Q: How does a binder grip a site where exposed hydrophobic side chains sit among charges and backbone groups that need polar partners? The target here is a bacterial DUF5615 domain-containing protein, and the binder is a nanobody.

Target: MKVLFDQGTPVPLRSHISSHHVATAYELGWATLKNGELLTAAEKDGFEVLVTTDTNLRYQQNLTQRKIALVVLGTTSWPRIQKNIKAIVTAIDLATPNSYQSVSIN

Starting nanobody: EVQLVESGGGLVQPGRSLTLSCAASGFTVSDYPMGWYRQAPGKQRELVAAIRGDGLYYADSVKGRFTISRDNAKNSIYLQMNSLRPEDTALYYCARRDFYGLTAIFVWGQGTQVTVSS

A model of the two together, with the target as the first chain:
């Protein structure tokens, strides 16, 4: 799948997602895009999954019309994300169009 | 031929338990990401629980109540559903994710109905 990381998603996570094509918002020049703009740009560029740390995105945006799947990480902390890599990769691998998946990270 | 057959659904009262089973044929369950999905009337299909190697995922709405497991000898996956609530009412599907090529391909079972009602 084509997977986008937003600015809040730690870049080291990329090395654990080798079965997918991963890009970051920074690499694409989208670092300043707000959530609605980011989602629109991601869909236009054929991204299938957005990985984000913004737990409020579903309450701020109308996601029912969007085909892009969301995988939401509950923290920006790389050490905490690193301990949960297997759950995150599993959530990404099983994502479907328009899905919303929140990965619990302690 | 690749097939998934779900069983174990039914009508139960809130607070009760059910175990769903998904028997696979034509492939080995441990070789693929597998998941349980559910779809309530008028709602989108959602991932409930998933297993990939030793990696597990649970939706927030079921974490602590549902457990996914795999039995390689029976070539099956299971969903143990405890403390069932009316909002768990849905058609439950077993699915396999295939990563062959760039296209994401799912194999779906026919589904098993779970109804939680007093």
């Amino acid at each position: 799948m084509k997977v986008l990381f937003d600015q809040g998603t730690p870049v080291p996570l990329r090395s654990h997602i080798s079965s997918h094509h991963v890009a970051t918002a920074y690499e694409l020049g989208w670092a300043t895009l707000k959530n609605g703009e980011l989602l629109t740009a991601a869909e236009k560029d054929g991204f299938e999954v957005l990985v984000t740390t913004d737990t409020n995105l579903r309450y701020q945006q109308n996601l029912t019309q969007r085909k892009i799947a969301l995988v939401v990480l509950g923290t920006t902390s790389w050490p905490r994300i690193q301990k949960n890599i297997k759950a995150i990769v599993t959530a990404i691998d099983l994502a479907t169009p328009n899905s919303y998946q929140s990965v619990s990270i302690n | 031929e690749v097939q998934l057959v779900e069983s174990g659904g039914g009508l139960v009262q809130p607070g009760r338990s059910l175990t769903l089973s998904c028997a696979a044929s034509g492939f080995t369950v441990s070789d693929y990401p597998m998941g349980w999905y559910r779809q309530a009337p008028g709602k989108q299909r959602e991932l409930v629980a998933a297993i990939r190697g030793d990696g597990l995922y649970y939706a927030d709405s079921v974490k602590g109540r549902f457990t996914i497991s795999r039995d390689n000898a029976k070539n099956s996956i299971y969903l143990q559903m405890n403390s069932l609530r009316p909002e768990d009412t849905a058609l439950y599907y077993c699915a396999r994710r295939d990563f062959y090529g760039l296209t994401a391909i799912f194999v779906w079972g026919q589904g098993t109905q779970v109804t939680v009602s007093s």

A: It has to cover the greasy parts while making up for the hydrogen bonds to water that it displaces, here across a helix, a strand and nearby loops. All the structures and binding outcomes are computed estimates, and none has been measured. Numbering runs sequentially along each chain, not by an antibody scheme.

Q: Take F99L. In the binder's CDR3, Phe99 rests against target His20 and Asp93. Does predicted binding go up, go down or stay flat?

A: Up, and this mutant becomes the working design. Leu99 touches the same residues, so the contacts don't explain the gain, though a smaller, nonaromatic side chain may fit more easily.

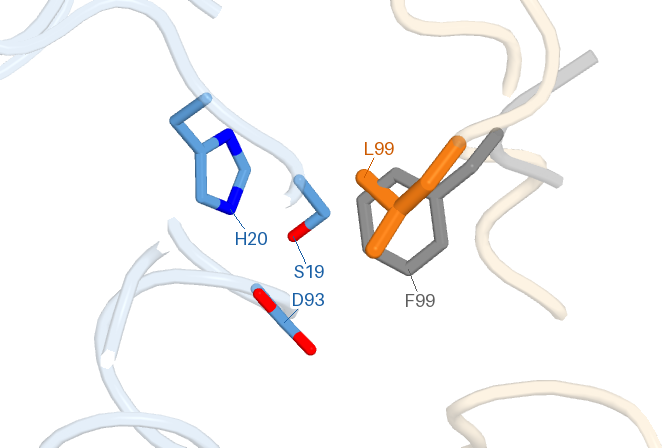
F99L near target Ser19, His20 and Asp93, with the old side chain gray, the new one orange and target residues blue. Dashes in these pictures mark polar contacts in a single prediction; the text follows the consensus of the predictions, so the two can differ.

Q: D54V replaces a CDR2 aspartate that forms a salt bridge with target Lys86. Is predicted binding stronger or weaker?

A: Much weaker, so Asp54 stays. The mutant has no reliable placement on the target. Valine cannot pair with lysine's charge, which suggests that the bridge helps anchor this loop.

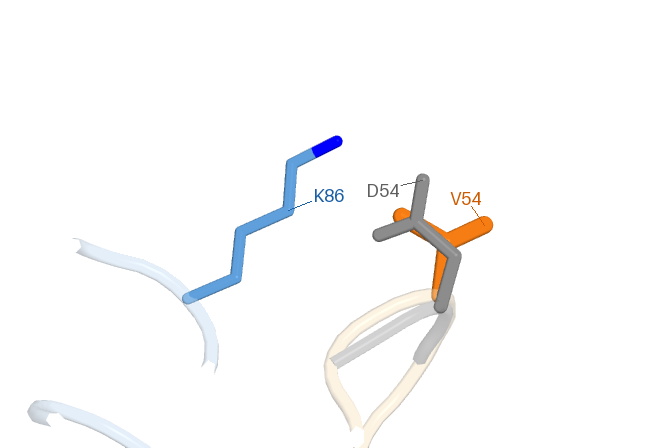
D54V beside target Lys86.

Q: CDR3's Arg97 lies against target Met1 and hydrogen-bonds to the backbone of Asp93 and Ala95. How does R97I stack up against the working design?

A: Far behind in predicted binding, and it is dropped. No convincing complex emerges, probably because isoleucine has neither arginine's reach nor its hydrogen-bond donors.

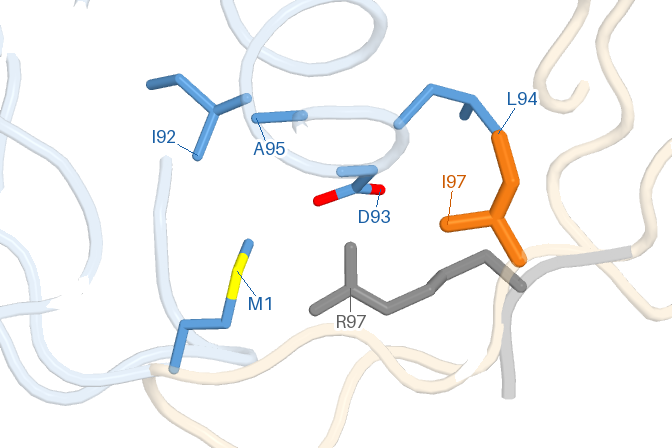
R97I laid onto the earlier design's pose, with target Met1 and Ile92 through Ala95.

Q: What does R97S, at that same arginine, do to the interaction?

A: It is predicted to loosen it greatly, again leaving the binding geometry uncertain. Serine can donate a hydrogen bond but is presumably too short to reach the target's backbone. Arg97 stays.

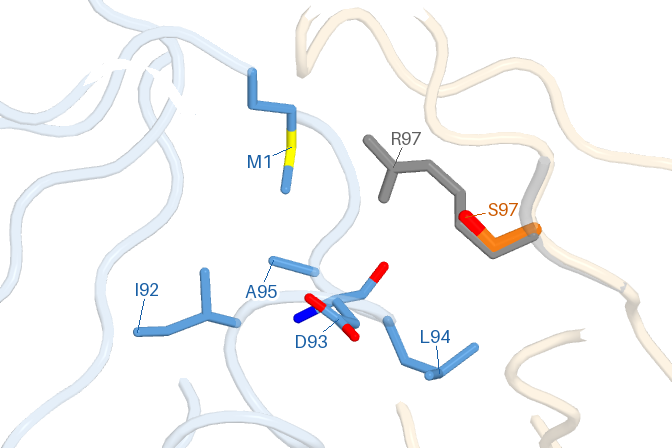
R97S laid onto the earlier design's pose, with target Met1 and Ile92 through Ala95.

Q: F106R changes a CDR3 ring that covers target Leu94 and Thr96. Up, down or flat?

A: Predicted binding goes far down, with no dependable pose, so Phe106 is kept. The swap likely strips hydrophobic cover from the target's leucine and puts a charge where it is costly to bury.

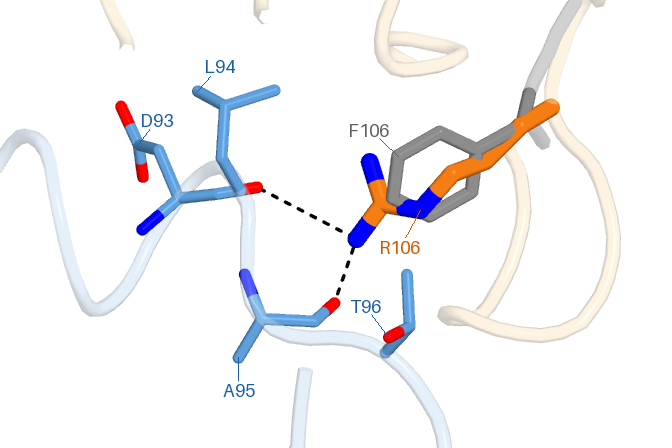
F106R with target Asp93, Leu94, Ala95 and Thr96.

Q: In CDR1, Pro33 sits against target Asp93 and Leu94. Stronger or weaker with P33A?

A: Weaker in the prediction, so proline stays. Ala33 keeps only the Leu94 contact. CDR3 changes too: its Leu102 and Ala104 pick up target Met1, but its Arg97 loses the bond to Ala95 and its Leu99 leaves His20 and Asp93. Proline's rigid ring may help seat the neighboring loop.

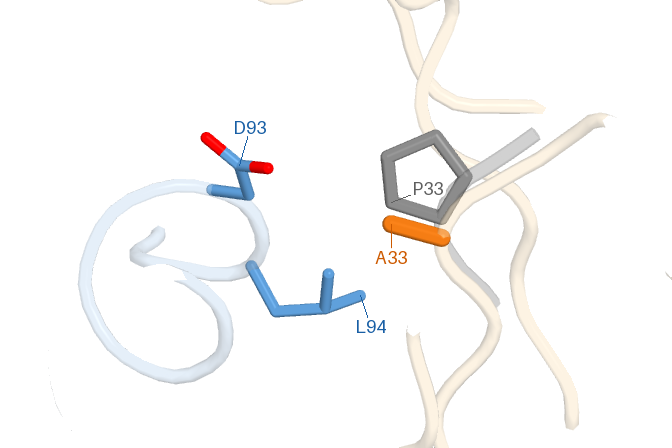
P33A beside target Asp93 and Leu94.

Q: I105E alters a CDR3 residue with no consistent target contact. Where does it stand against the working design?

A: Ahead in predicted binding, and the swap is carried forward. Glu105 makes no consistent contact either, and binder Asp60 loses a hydrogen bond to target Ser104, so the contacts offer no explanation. Perhaps a charge suits this position's surroundings better.

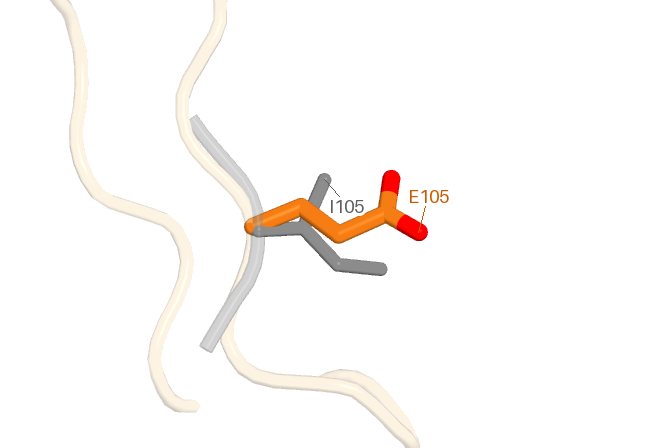
I105E, with no target residue close enough to draw.

Q: Asp31 in CDR1 also lacks a steady partner on the target. What does D31E do to the interaction?

A: Nothing notable: the modelled interaction holds, and the swap is not adopted. Glu31 finds no partner, although binder Asp60 regains its bond to target Ser104. Lengthening an unengaged acid seems to matter little.

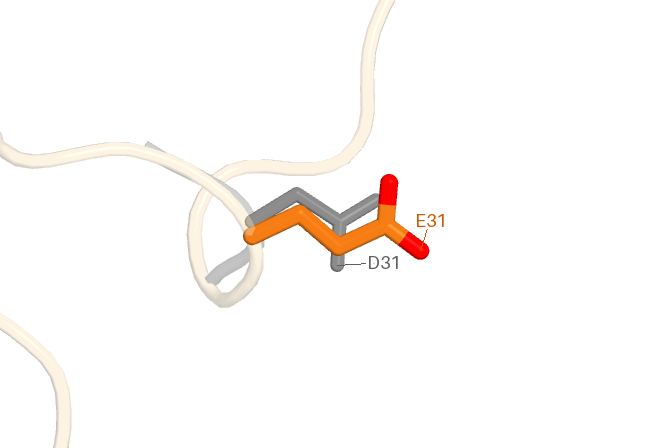
D31E, with no target residue near enough to show.

Q: Consider P33K, G35Q, R52Y and Y57P together. In CDR1, Pro33 meets target Asp93 and Leu94, and Gly35 grazes Leu94. In CDR2, Arg52 lies along target Val89 and Thr90 and salt-bridges Asp93, while Tyr57 covers Thr90, Ala91, Gln101 and Val103. Up, down or flat?

A: Sharply down in the prediction, and all are discarded. No trustworthy pose results. A lost salt bridge, crowding near target Leu94 or backbone strain from the new proline could each contribute, but this mutant cannot separate them.

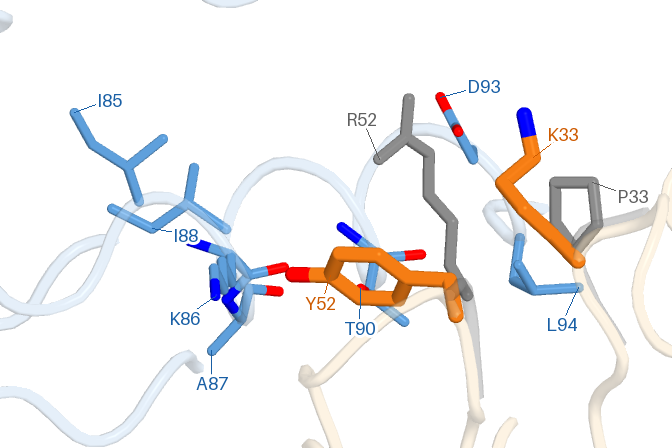
R52Y and P33K laid onto the earlier design's pose, with target residues including Lys86, Thr90, Asp93 and Leu94.

Q: Now combine L56I, Y57H, Y100D and A104R. Binder Leu56 brushes target Ala87 and Thr90, Tyr57 spans the helix and strand as before, and CDR3's Tyr100 and Ala104 have no steady contact. Stronger or weaker?

A: Stronger, as predicted, and all four enter the working design. His57 loses target Thr90 but hydrogen-bonds to Gln101, and Arg104 reaches target Met1. Ile56 still only brushes the helix, and Asp100 remains unengaged.

In the binder's framework, Leu47 gains a backbone hydrogen bond to target Gln101, while Gln44 loses its bond to Asn98, and Lys63 and Trp108 lose their packing against Ser104 and Thr96. The new bonds may outweigh those losses, but no single swap can take the credit.

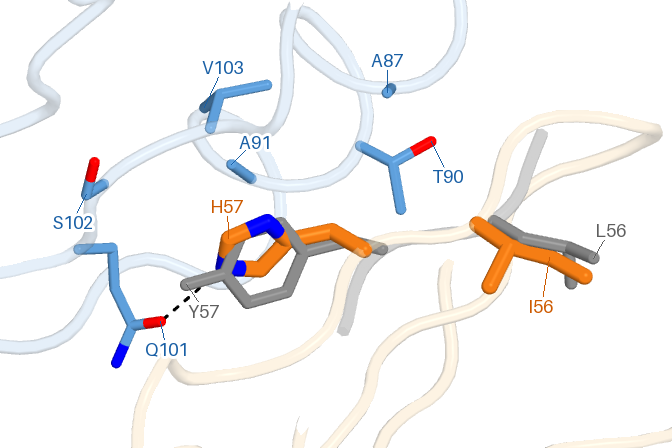
Y57H and L56I with target Ala87, Thr90, Ala91 and Gln101 through Val103.

Q: Next are I51Q, D54R, H57V and R97H together. Binder Ile51 skims target Thr90, while the others hold target Lys86, Gln101, and the backbone of Asp93 and Ala95, respectively. How does this mutant compare?

A: It falls far behind in predicted binding, lacks a credible pose and is set aside. Arg54 would face a like charge, Val57's side chain cannot hydrogen-bond, and His97 has less reach. Any of these might be responsible.

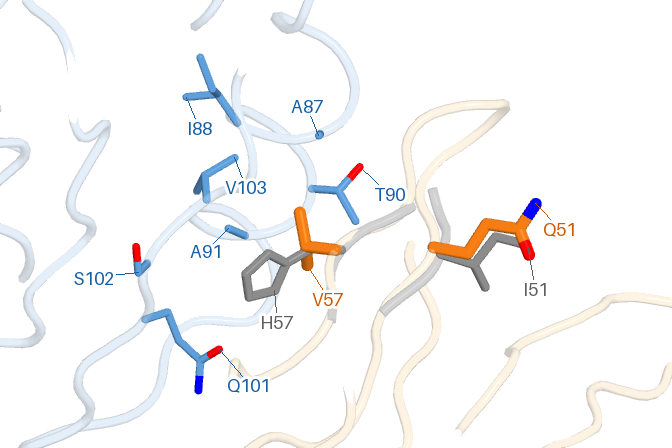
H57V and I51Q laid onto the earlier design's pose, with target residues including Thr90, Ala91, Gln101 and Val103.

Q: R52K changes the arginine that touches target Val89 and Thr90 and pairs with Asp93. What happens to the interaction?

A: It is expected to hold about level, and the working design keeps Arg52. Lys52 loses Val89 but retains Thr90 and the salt bridge, suggesting that the charge matters more than the exact shape.

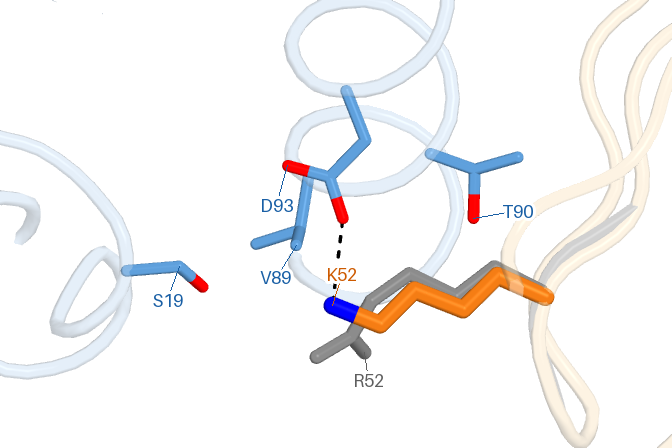
R52K with target Ser19, Val89, Thr90 and Asp93.

Q: H57Y, R104A and E105I restore starting residues, and L99E joins them. Binder His57 bonds to target Gln101, Arg104 touches Met1, Glu105 has no steady partner, and Leu99 meets His20 and Asp93. Up, down or flat?

A: Far down in computed binding, so none is kept. Glu99 has no lasting contact. Tyr57 regains target Thr90, but its hydrogen bond to Gln101 is absent, as is binder Leu47's. Ala104 still touches target Met1, and framework contacts with target Asn98, Ser102 and Ser104 return. Repulsion between Glu99 and target Asp93 is plausible, but the reversions also undo parts of earlier improvements.

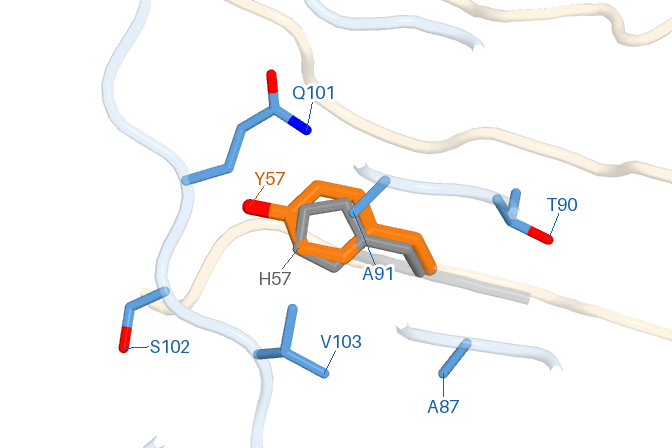
H57Y with target Ala87, Thr90, Ala91 and Gln101 through Val103.

Q: What about R97I in the present working design, where Arg97 still meets target Met1 and the backbone of Asp93 and Ala95? Stronger or weaker?

A: Predicted binding is again much weaker, with no settled pose, so arginine stays. The gains elsewhere apparently cannot replace its contacts.

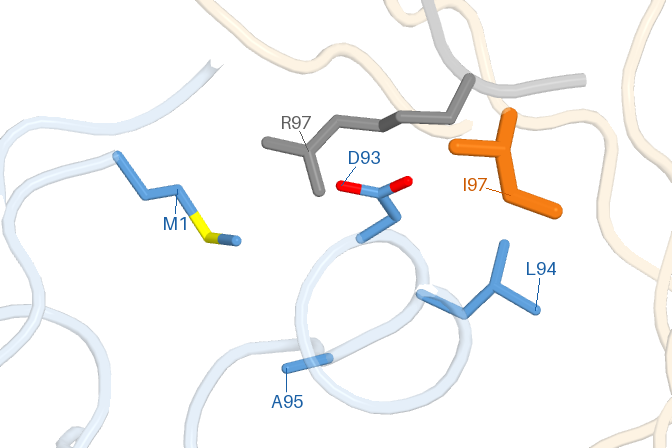
R97I with target Met1, Asp93, Leu94 and Ala95.

Q: I51T changes the CDR2 isoleucine that skims target Thr90. How does it stack up?

A: Roughly level in predicted binding, and it is not taken forward. Thr51 touches just as lightly, while binder His57 gains contact with target Thr90. Position 51 seems to contribute little directly.

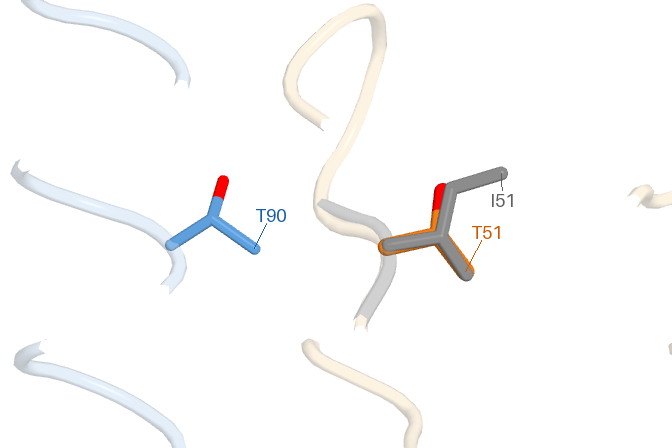
I51T beside target Thr90.

Q: Gly55 in CDR2 hydrogen-bonds through its backbone to target Thr90. What does G55Q do to the interaction?

A: It loosens the modelled interaction severely, so glycine is retained. The mutant cannot be placed with confidence. Glutamine has the same backbone atoms, so the likely trouble is a clashing side chain or a loop shape that needs glycine.

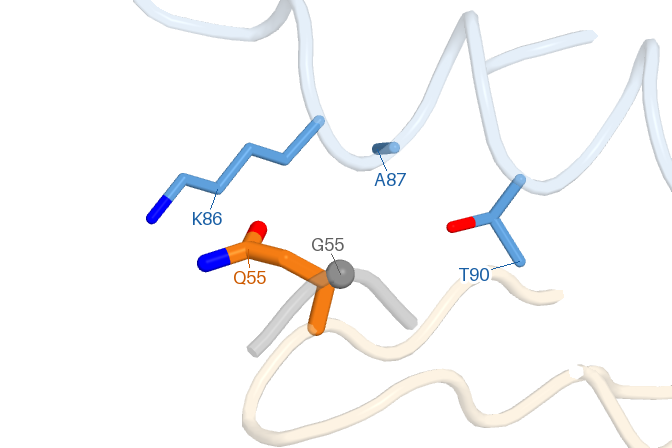
G55Q with target Lys86, Ala87 and Thr90.

Q: Which design comes out best overall?

A: The one carrying L56I, Y57H, F99L, Y100D, A104R and I105E. Its predicted binding is far better than the start's, and its interface is modelled with confidence.

Final nanobody: EVQLVESGGGLVQPGRSLTLSCAASGFTVSDYPMGWYRQAPGKQRELVAAIRGDGIHYADSVKGRFTISRDNAKNSIYLQMNSLRPEDTALYYCARRDLDGLTREFVWGQGTQVTVSS

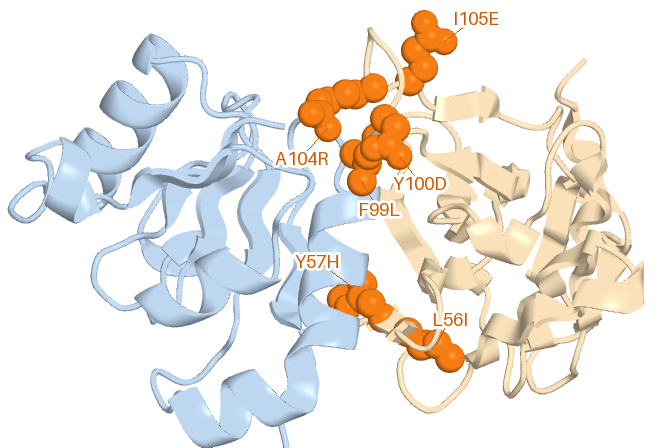
The final complex, with the target pale blue, the binder pale orange and side chains that differ from the start as orange spheres.

Q: So what does this target want from a binder?

A: The predictions favor hydrophobic cover around target Leu94, supplied by binder Pro33, Tyr37, Leu47, Ala50 and Phe106, though only Pro33 and Phe106 are probed by swaps. Around that patch they favor matched polar partners: Arg97 for the target's backbone at Asp93 and Ala95, Asp54 for its Lys86, arginine or lysine at 52 for its Asp93, and Gly55 against its Thr90.

Leucine is preferred to phenylalanine at binder position 99, and glutamate to isoleucine at 105. His57 and Arg104 have support only as part of a group, while positions 31 and 51 tolerate the modest single swaps described.

The predictions argue against shortening the binder's Arg97, removing the charge at 54, trimming Pro33, adding bulk at 55 or putting a positive charge at 106. Less certainly, they also disfavor an acid at 99, next to target Asp93.